Designing a nanobody against a bacterial DUF5615 protein

The target is a bacterial DUF5615 domain-containing protein, possibly one domain of a longer chain.

Target sequence: MRLLLDENLPHEFRNDIVGHQCETVAYNGWSGKRNGDLLRTAAAAGFDALVTNDSNIPHQQNIAALPLSIVNLLAPTNNLEDLRPLVPALLESLQALEANQVTYVR

Starting nanobody (VHH): EVKLVESGGGLVQPGGSLRLSCAASGFIFDDYMVGWYRQTPGKQRDLVADIVFDGYTFYGDSVKGRFTISRDNTKNTVYLQMNSLKPEDTAVYYCAAWDLYTKEYDYWGQGTQVTVSS

The two are predicted to dock like this:
Amino acid sequence: MRLLLDENLPHEFRNDIVGHQCETVAYNGWSGKRNGDLLRTAAAAGFDALVTNDSNIPHQQNIAALPLSIVNLLAPTNNLEDLRPLVPALLESLQALEANQVTYVR
Amino acid sequence: EVKLVESGGGLVQPGGSLRLSCAASGFIFDDYMVGWYRQTPGKQRDLVADIVFDGYTFYGDSVKGRFTISRDNTKNTVYLQMNSLKPEDTAVYYCAAWDLYTKEYDYWGQGTQVTVSS
Repeated sequence: MRLLLDENLPHEFRNDIVGHQCETVAYNGWSGKRNGDLLRTAAAAGFDALVTNDSNIPHQQNIAALPLSIVNLLAPTNNLEDLRPLVPALLESLQALEANQVTYVR
Repeated sequence: EVKLVESGGGLVQPGGSLRLSCAASGFIFDDYMVGWYRQTPGKQRDLVADIVFDGYTFYGDSVKGRFTISRDNTKNTVYLQMNSLKPEDTAVYYCAAWDLYTKEYDYWGQGTQVTVSS
């Protein structure tokens, strides 16, 4: 899958998501975009999902009309030591990811 | 004042059923994942089931297929339907609310005893 990592996630985290093409918001030049605009832009660019640890992102969206799937990590912090334990569950969720839905990973 | 009030615990025979309720008050229910943990003496609290405000659920491996969690946001209540109960389900069951934004357990109930014994 082609995954967009939210700008608050550490850049190094993309290396832990083996078997998927991960790009950051900053690498695509989309830093500072509002979440709705970000999701629409990412969908038009061909991304399959946004990966985030910020539960405000799905809360701010019209879930019935999501332009892009959201994978919401439920890690205590954005630090790698708190994100890495979720990687096995994240990879499993990505294998069965449904289009245009919110999936939670813990 | 924030409260989580559990009800529905008790003594039941193996293969039986119980329904637990957790009524919440005094906080913004939609900001929380709410669910159930259980604890036996000398052990850590284990996840039984959790449910997010949008209906997404988590289950512990030992209860999948037997227990069903649901929530009624209009009543600020979470339910746990426990079917096919086994002696190993004997524990104190705690309702807990986990803040989706701060990533912390802000509130716990006092617990209700479930005993499965022949």

The site includes a helical patch (target Ser55, Asn56 and His59), strand residues (Thr103 and Tyr104) and loop residues (Asn53, Leu74, Ala75, Pro76 and Arg106). The nanobody meets it with all three binding loops, CDR1 to CDR3, and part of its framework. Numbering is sequential along each chain and follows no antibody scheme.

All structures and effects on binding here are computed, not measured, and reflect how a structure prediction model judges the interface. Each trial substitutes nanobody residues in the working design, the best so far, and is compared with it.

1. The trial puts tryptophan in place of Asp54 and isoleucine in place of Phe58, both in CDR2. Asp54 touches target Ile63 and hydrogen-bonds to Tyr104, while Phe58 lies against target Leu74, Tyr104 and Arg106. Predicted binding is much weaker, and the starting design stays. No reliable pose emerges, but crowding at 54 or the missing ring at 58 could be responsible.

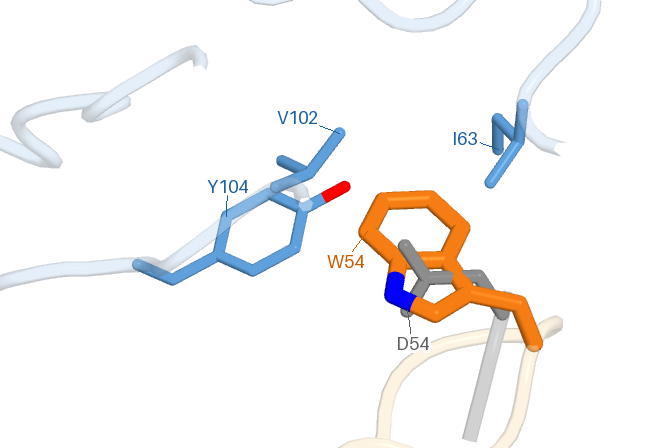
Tryptophan in place of Asp54, overlaid on the earlier pose, with the old side chain gray, the new one orange and target Ile63, Val102 and Tyr104 blue. Here and below, any dashes link polar atoms that lie close in one sampled model; the text goes by what most predictions agree on, which may be fewer bonds.

2. Methionine goes in place of Val34, a CDR1 residue with no steady target contact, and lysine in place of Trp98, which rests on target Leu74 from CDR3. The pair is computed to be unfavorable and is dropped. The new contacts are uncertain, though a charged lysine is probably a poor partner for leucine.

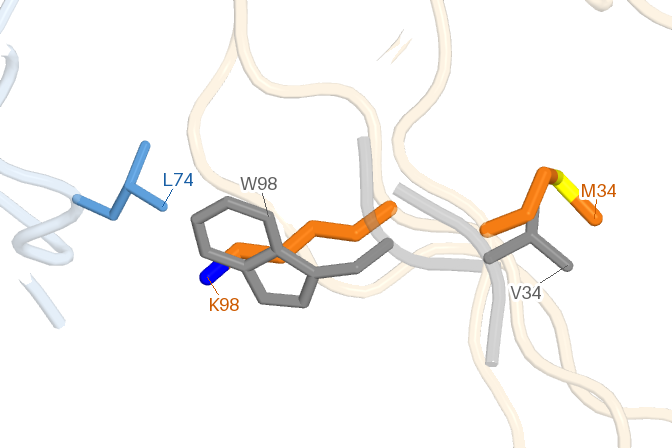
Lysine in place of Trp98 and methionine in place of Val34, with target Leu74.

3. CDR3 receives phenylalanine in place of Leu100 and glycine in place of Lys103. The Leu100 backbone hydrogen-bonds to target Ser55. Lys103 bonds to target Asn53 and to the Asn53 and Ala75 backbones, and touches Pro76. Predicted binding is reduced, so neither is kept. The model cannot place this variant confidently, but glycine has no side chain to supply the lysine's bonds, a plausible cost.

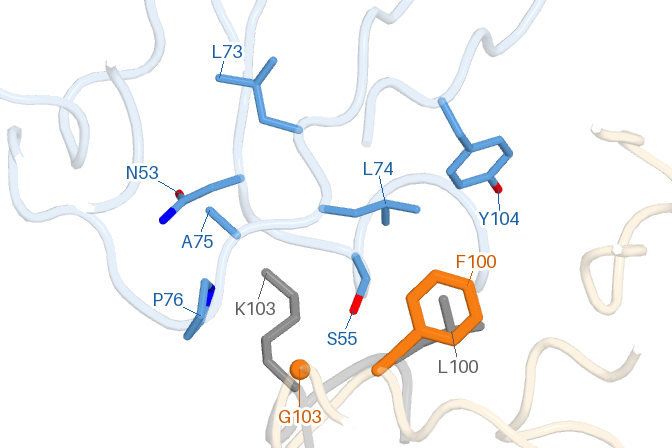
Glycine in place of Lys103 and phenylalanine in place of Leu100, near target Asn53, Ser55, Ala75 and Pro76.

4. Arginine goes in place of both Asp54 and Tyr56, and asparagine in place of Tyr101. The first two hydrogen-bond to target Tyr104, while Tyr101 in CDR3 covers target Ser55 and Asn56 and bonds to His59. Predicted binding is far weaker, and the working design stands. With no dependable pose, one can only suspect the loss of two contacting rings, or the added positive charge.

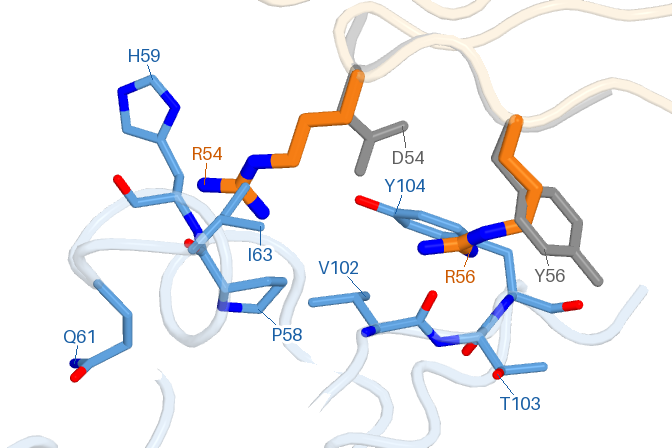
Arginine in place of Tyr56 and Asp54, overlaid on the earlier pose near target His59, Ile63, Thr103 and Tyr104.

5. This trial has glycine in place of Phe53, which grazes target His59 and Tyr104 from CDR2, and aspartate in place of Leu100, whose backbone bonds to target Ser55. The combination is computed to be strongly unfavorable and is set aside. Its pose is uncertain, and the old contacts do not explain so large an effect.

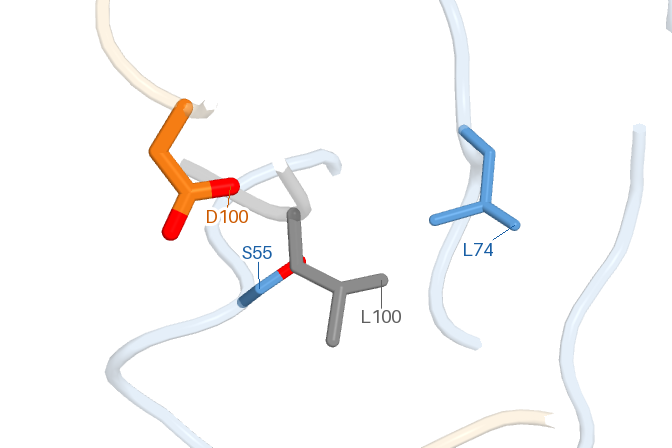
Aspartate in place of Leu100, overlaid on the earlier pose beside target Ser55 and Leu74.

6. The substitutions are glutamate in place of Tyr56, tyrosine in place of Phe58 and arginine in place of Tyr105. Tyr56 lies on target Thr103 and Tyr104, Phe58 on target Leu74, Tyr104 and Arg106, and Tyr105 in CDR3 just brushes that arginine. Predicted binding is greatly reduced, and none is kept. The geometry is unresolved, but ring loss at 56 or repulsion between the arginines may contribute.

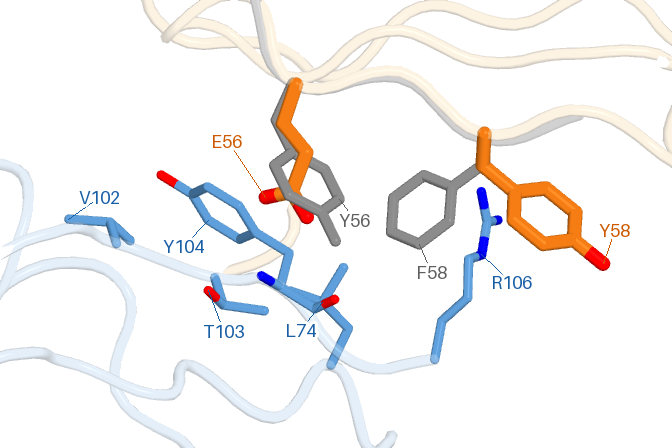
Tyrosine in place of Phe58 and glutamate in place of Tyr56, overlaid on the earlier pose near target Leu74, Thr103, Tyr104 and Arg106.

7. Histidine goes in place of Phe53, valine in place of Trp98 and tyrosine in place of Lys103. On the target, the old residues respectively graze His59, cover Leu74 and bond to Asn53 and Ala75. Predicted binding is much weaker, and the working design remains. No trustworthy pose results. Valine may be too short to reach the leucine, and tyrosine is unlikely to reproduce the lysine's bonds.

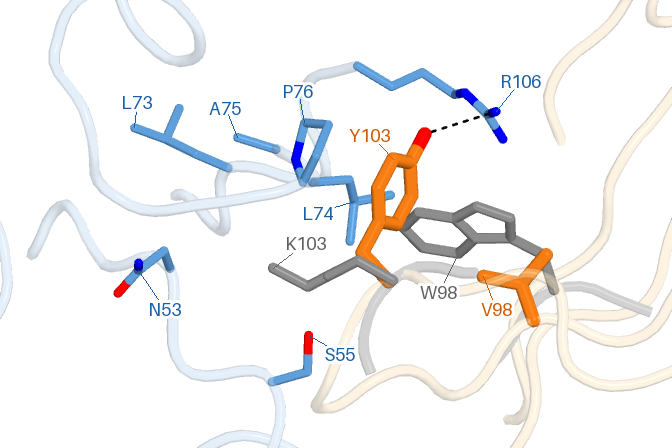
Tyrosine in place of Lys103 and valine in place of Trp98, with target Asn53, Leu74, Ala75 and Pro76.

8. The variant carries asparagine in place of Met33, tryptophan in place of Val52 and arginine in place of Phe53. Met33 in CDR1 leans on target Arg106, Val52 in CDR2 meets target Tyr104, and Phe53 skims target His59. The set is computed to be highly unfavorable and is discarded. Placement is uncertain, though tryptophan may be too bulky for the valine's space.

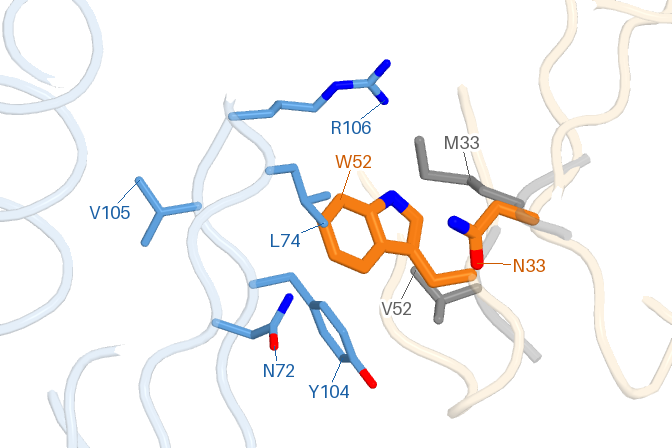
Tryptophan in place of Val52 and asparagine in place of Met33, overlaid on the earlier pose near target Leu74, Tyr104 and Arg106.

9. Leucine goes in place of Asp30, and phenylalanine in place of both Tyr101 and Tyr105. Asp30 in CDR1 has no steady contact, Tyr101 covers target Ser55 and Asn56 and bonds to His59, and Tyr105 brushes target Arg106. Predicted binding is much stronger, and this becomes the working design. Phe101 lies against all three helix residues, while target His59 now hydrogen-bonds to nanobody Asp31 and the Leu30 backbone. Lys103 gains contact with target Leu74, and Phe105 has no steady partner. Removing the hydroxyl at 101 may free the histidine to pair with CDR1, although no substitution is tested alone.

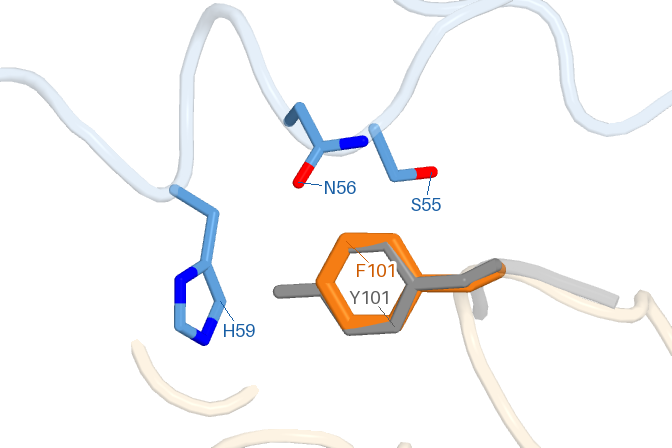
Phenylalanine in place of Tyr101, with target Ser55, Asn56 and His59.

10. The trial puts leucine in place of Phe53, which now rests on target His59, and lysine in place of Phe101, which covers target Ser55, Asn56 and His59. Predicted binding is sharply reduced, so both rings stay. The model settles on no pose, perhaps because the helix needs flat aromatic surfaces against it.

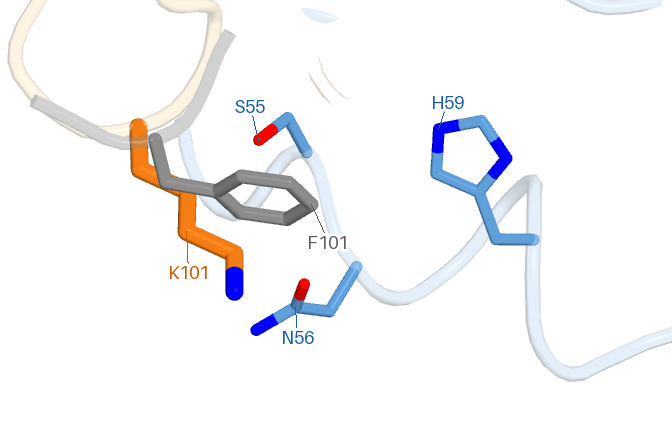
Lysine in place of Phe101, with target Ser55, Asn56 and His59.

11. Aspartate goes in place of Met33, glutamate in place of Asp54 and tyrosine in place of Leu100. The old residues contact target Arg106, Tyr104 and Ser55, respectively. Predicted binding is far weaker, and none is adopted. New contacts cannot be assigned. Aspartate might seem to suit an arginine, but nanobody Asp50 already forms a salt bridge there, so methionine's nonpolar contact may be more useful.

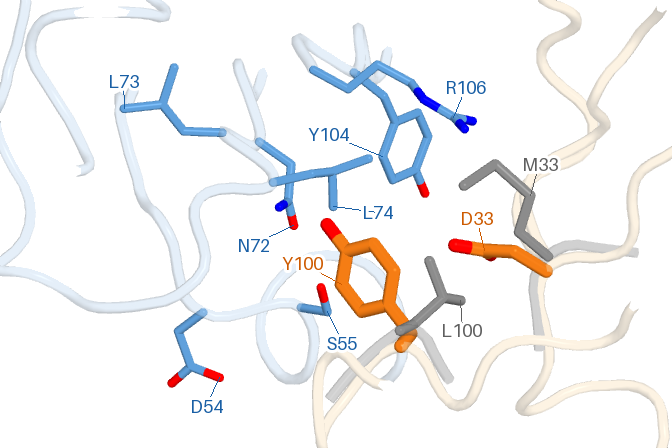
Tyrosine in place of Leu100 and aspartate in place of Met33, overlaid on the earlier pose near target Ser55, Leu74 and Arg106.

12. The substitutions are alanine in place of Asp31, which hydrogen-bonds to target His59, and isoleucine in place of Phe101, which spans target Ser55, Asn56 and His59. They are computed to be unfavorable and are not kept. Ala31 makes no steady contact, Ile101 reaches only target Ser55, and the Leu30 backbone bond disappears. A looser hold on target His59 is the likely cause.

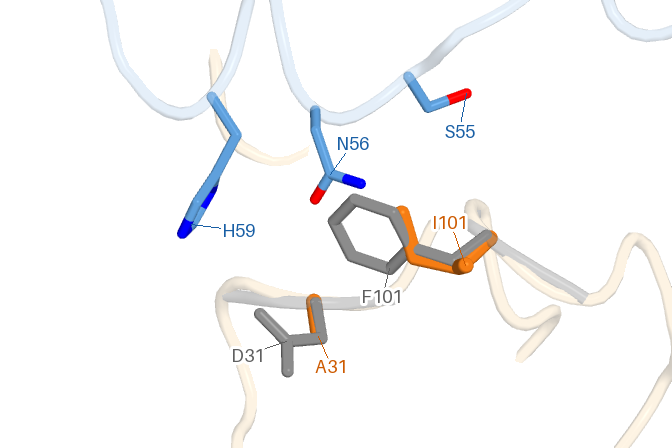
Isoleucine in place of Phe101 and alanine in place of Asp31, with target Ser55, Asn56 and His59.

13. CDR2 receives tyrosine in place of Phe53 and phenylalanine in place of Tyr56. Phe53 rests on target His59, while Tyr56 lies on target Thr103 and Tyr104 and bonds to the latter's backbone. Predicted binding is improved, and both join the working design. Tyr53 keeps the histidine contact and adds a hydrogen bond to its backbone. Phe56 gives up its bond but still covers the strand. The new bond may outweigh the lost one, though the two effects cannot be separated.

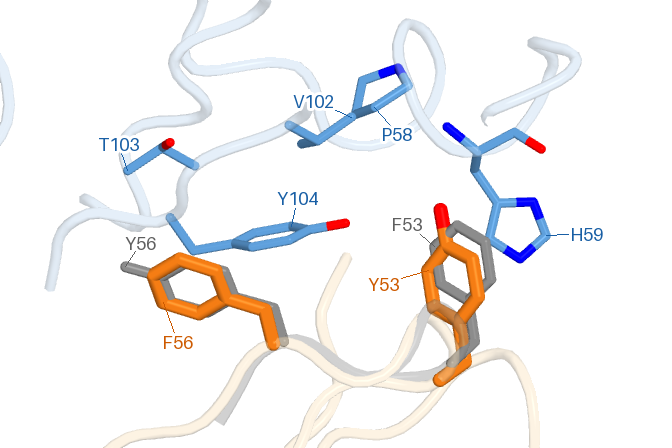
Phenylalanine in place of Tyr56 and tyrosine in place of Phe53, with target His59, Thr103 and Tyr104.

14. Glutamate goes in place of Asp54, which bonds to target Tyr104, and leucine in place of Phe58, which touches target Tyr104 and Arg106. Predicted binding is much weaker, and the working design holds. No reliable pose shows why, but the acid's length or the ring's flat shape may matter.

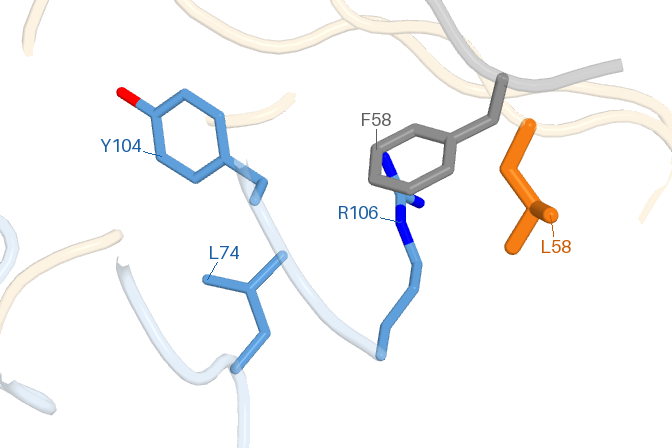
Leucine in place of Phe58, with target Leu74, Tyr104 and Arg106.

15. This variant has alanine in place of Tyr53, asparagine in place of Phe101 and isoleucine in place of Lys103. Both rings contact target His59, and the lysine bonds to target Asn53 and Ala75. The set is computed to be strongly unfavorable and is dropped. Its pose is uncertain, but it probably sacrifices helix and loop contacts together.

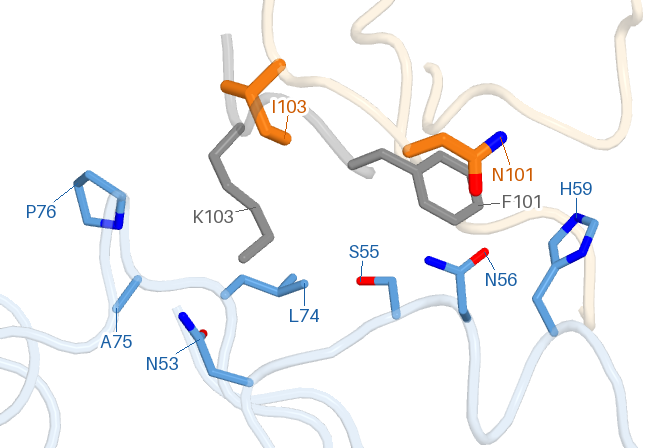
Isoleucine in place of Lys103 and asparagine in place of Phe101, overlaid on the earlier pose near target Asn53, Ser55, His59 and Ala75.

16. Methionine goes in place of both Val52 and Asp54, and aspartate in place of Phe58. All three old residues touch target Tyr104, and Phe58 also meets target Arg106. Predicted binding is greatly reduced, so nothing carries forward. The complex cannot be modelled with confidence, plausibly because the fit around the tyrosine is disrupted.

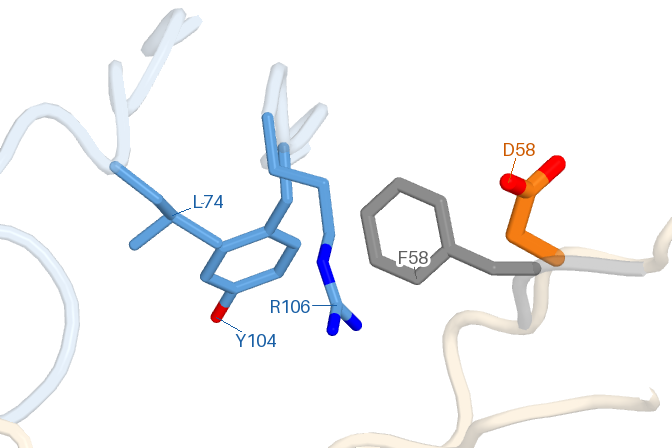
Aspartate in place of Phe58, overlaid on the earlier pose near target Leu74, Tyr104 and Arg106.

17. The trial puts phenylalanine in place of Tyr53, tyrosine in place of Phe58 and glutamate in place of Lys103. On the target, the old residues respectively bond to the His59 backbone, touch Tyr104 and Arg106, and bond to Asn53 and Ala75. Predicted binding is far weaker, and the working design stays. The pose is unresolved, but glutamate cannot donate hydrogen bonds to backbone carbonyls as lysine does, which may be part of the reason.

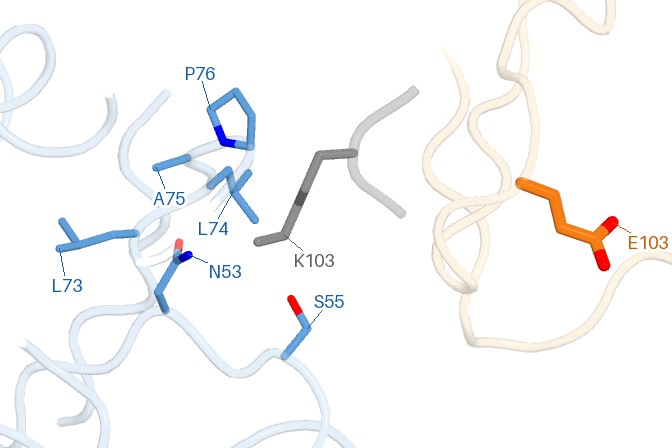
Glutamate in place of Lys103, overlaid on the earlier pose near target Asn53, Leu74, Ala75 and Pro76.

The best design overall comes from trial 13: EVKLVESGGGLVQPGGSLRLSCAASGFIFLDYMVGWYRQTPGKQRDLVADIVYDGFTFYGDSVKGRFTISRDNTKNTVYLQMNSLKPEDTAVYYCAAWDLFTKEFDYWGQGTQVTVSS

It carries Leu30, Phe101 and Phe105 from trial 9, plus Tyr53 and Phe56. Its predicted binding is much stronger than that of the starting design, and its interface is modelled with moderate confidence.

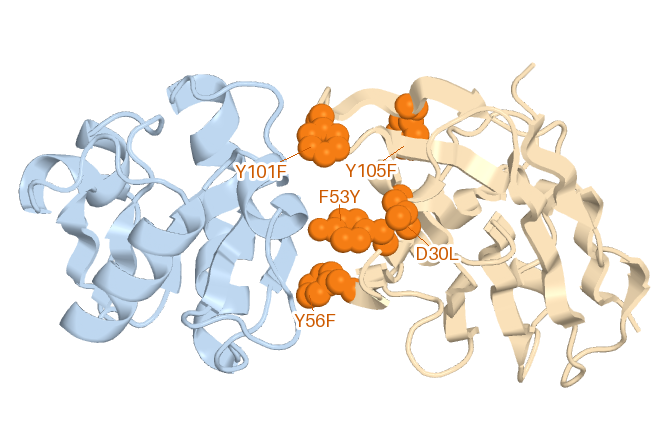
The final complex, with the target pale blue, the nanobody pale orange and side chains that differ from the start as orange spheres.

Because substitutions always come in groups, the preferences at single positions are inferences. At the target helix, the predictions favor surrounding His59 with rings and hydrogen-bond partners: nanobody Phe101, Tyr53 and Asp31. Around target Tyr104, they favor a compact Val52, a short acidic Asp54 and rings at 56 and 58, with no need for a hydroxyl at 56. Target Arg106 is met by a salt bridge from nanobody Asp50, a hydrogen bond from framework Tyr37 and nonpolar contact from Met33 and Phe58. In CDR3, the favored designs keep a broad Trp98 against target Leu74, Leu100 with its backbone bond to target Ser55, and Lys103 as a hydrogen-bond donor to target Asn53 and Ala75.

The predictions disfavor combinations that trade the contacting rings for small, aliphatic or charged side chains, enlarge nanobody positions 52 or 54, make position 33 polar, or replace Leu100 or Lys103. Even mild substitutions, such as glutamate at 54 or tyrosine at 58, appear only in variants with much weaker predicted binding.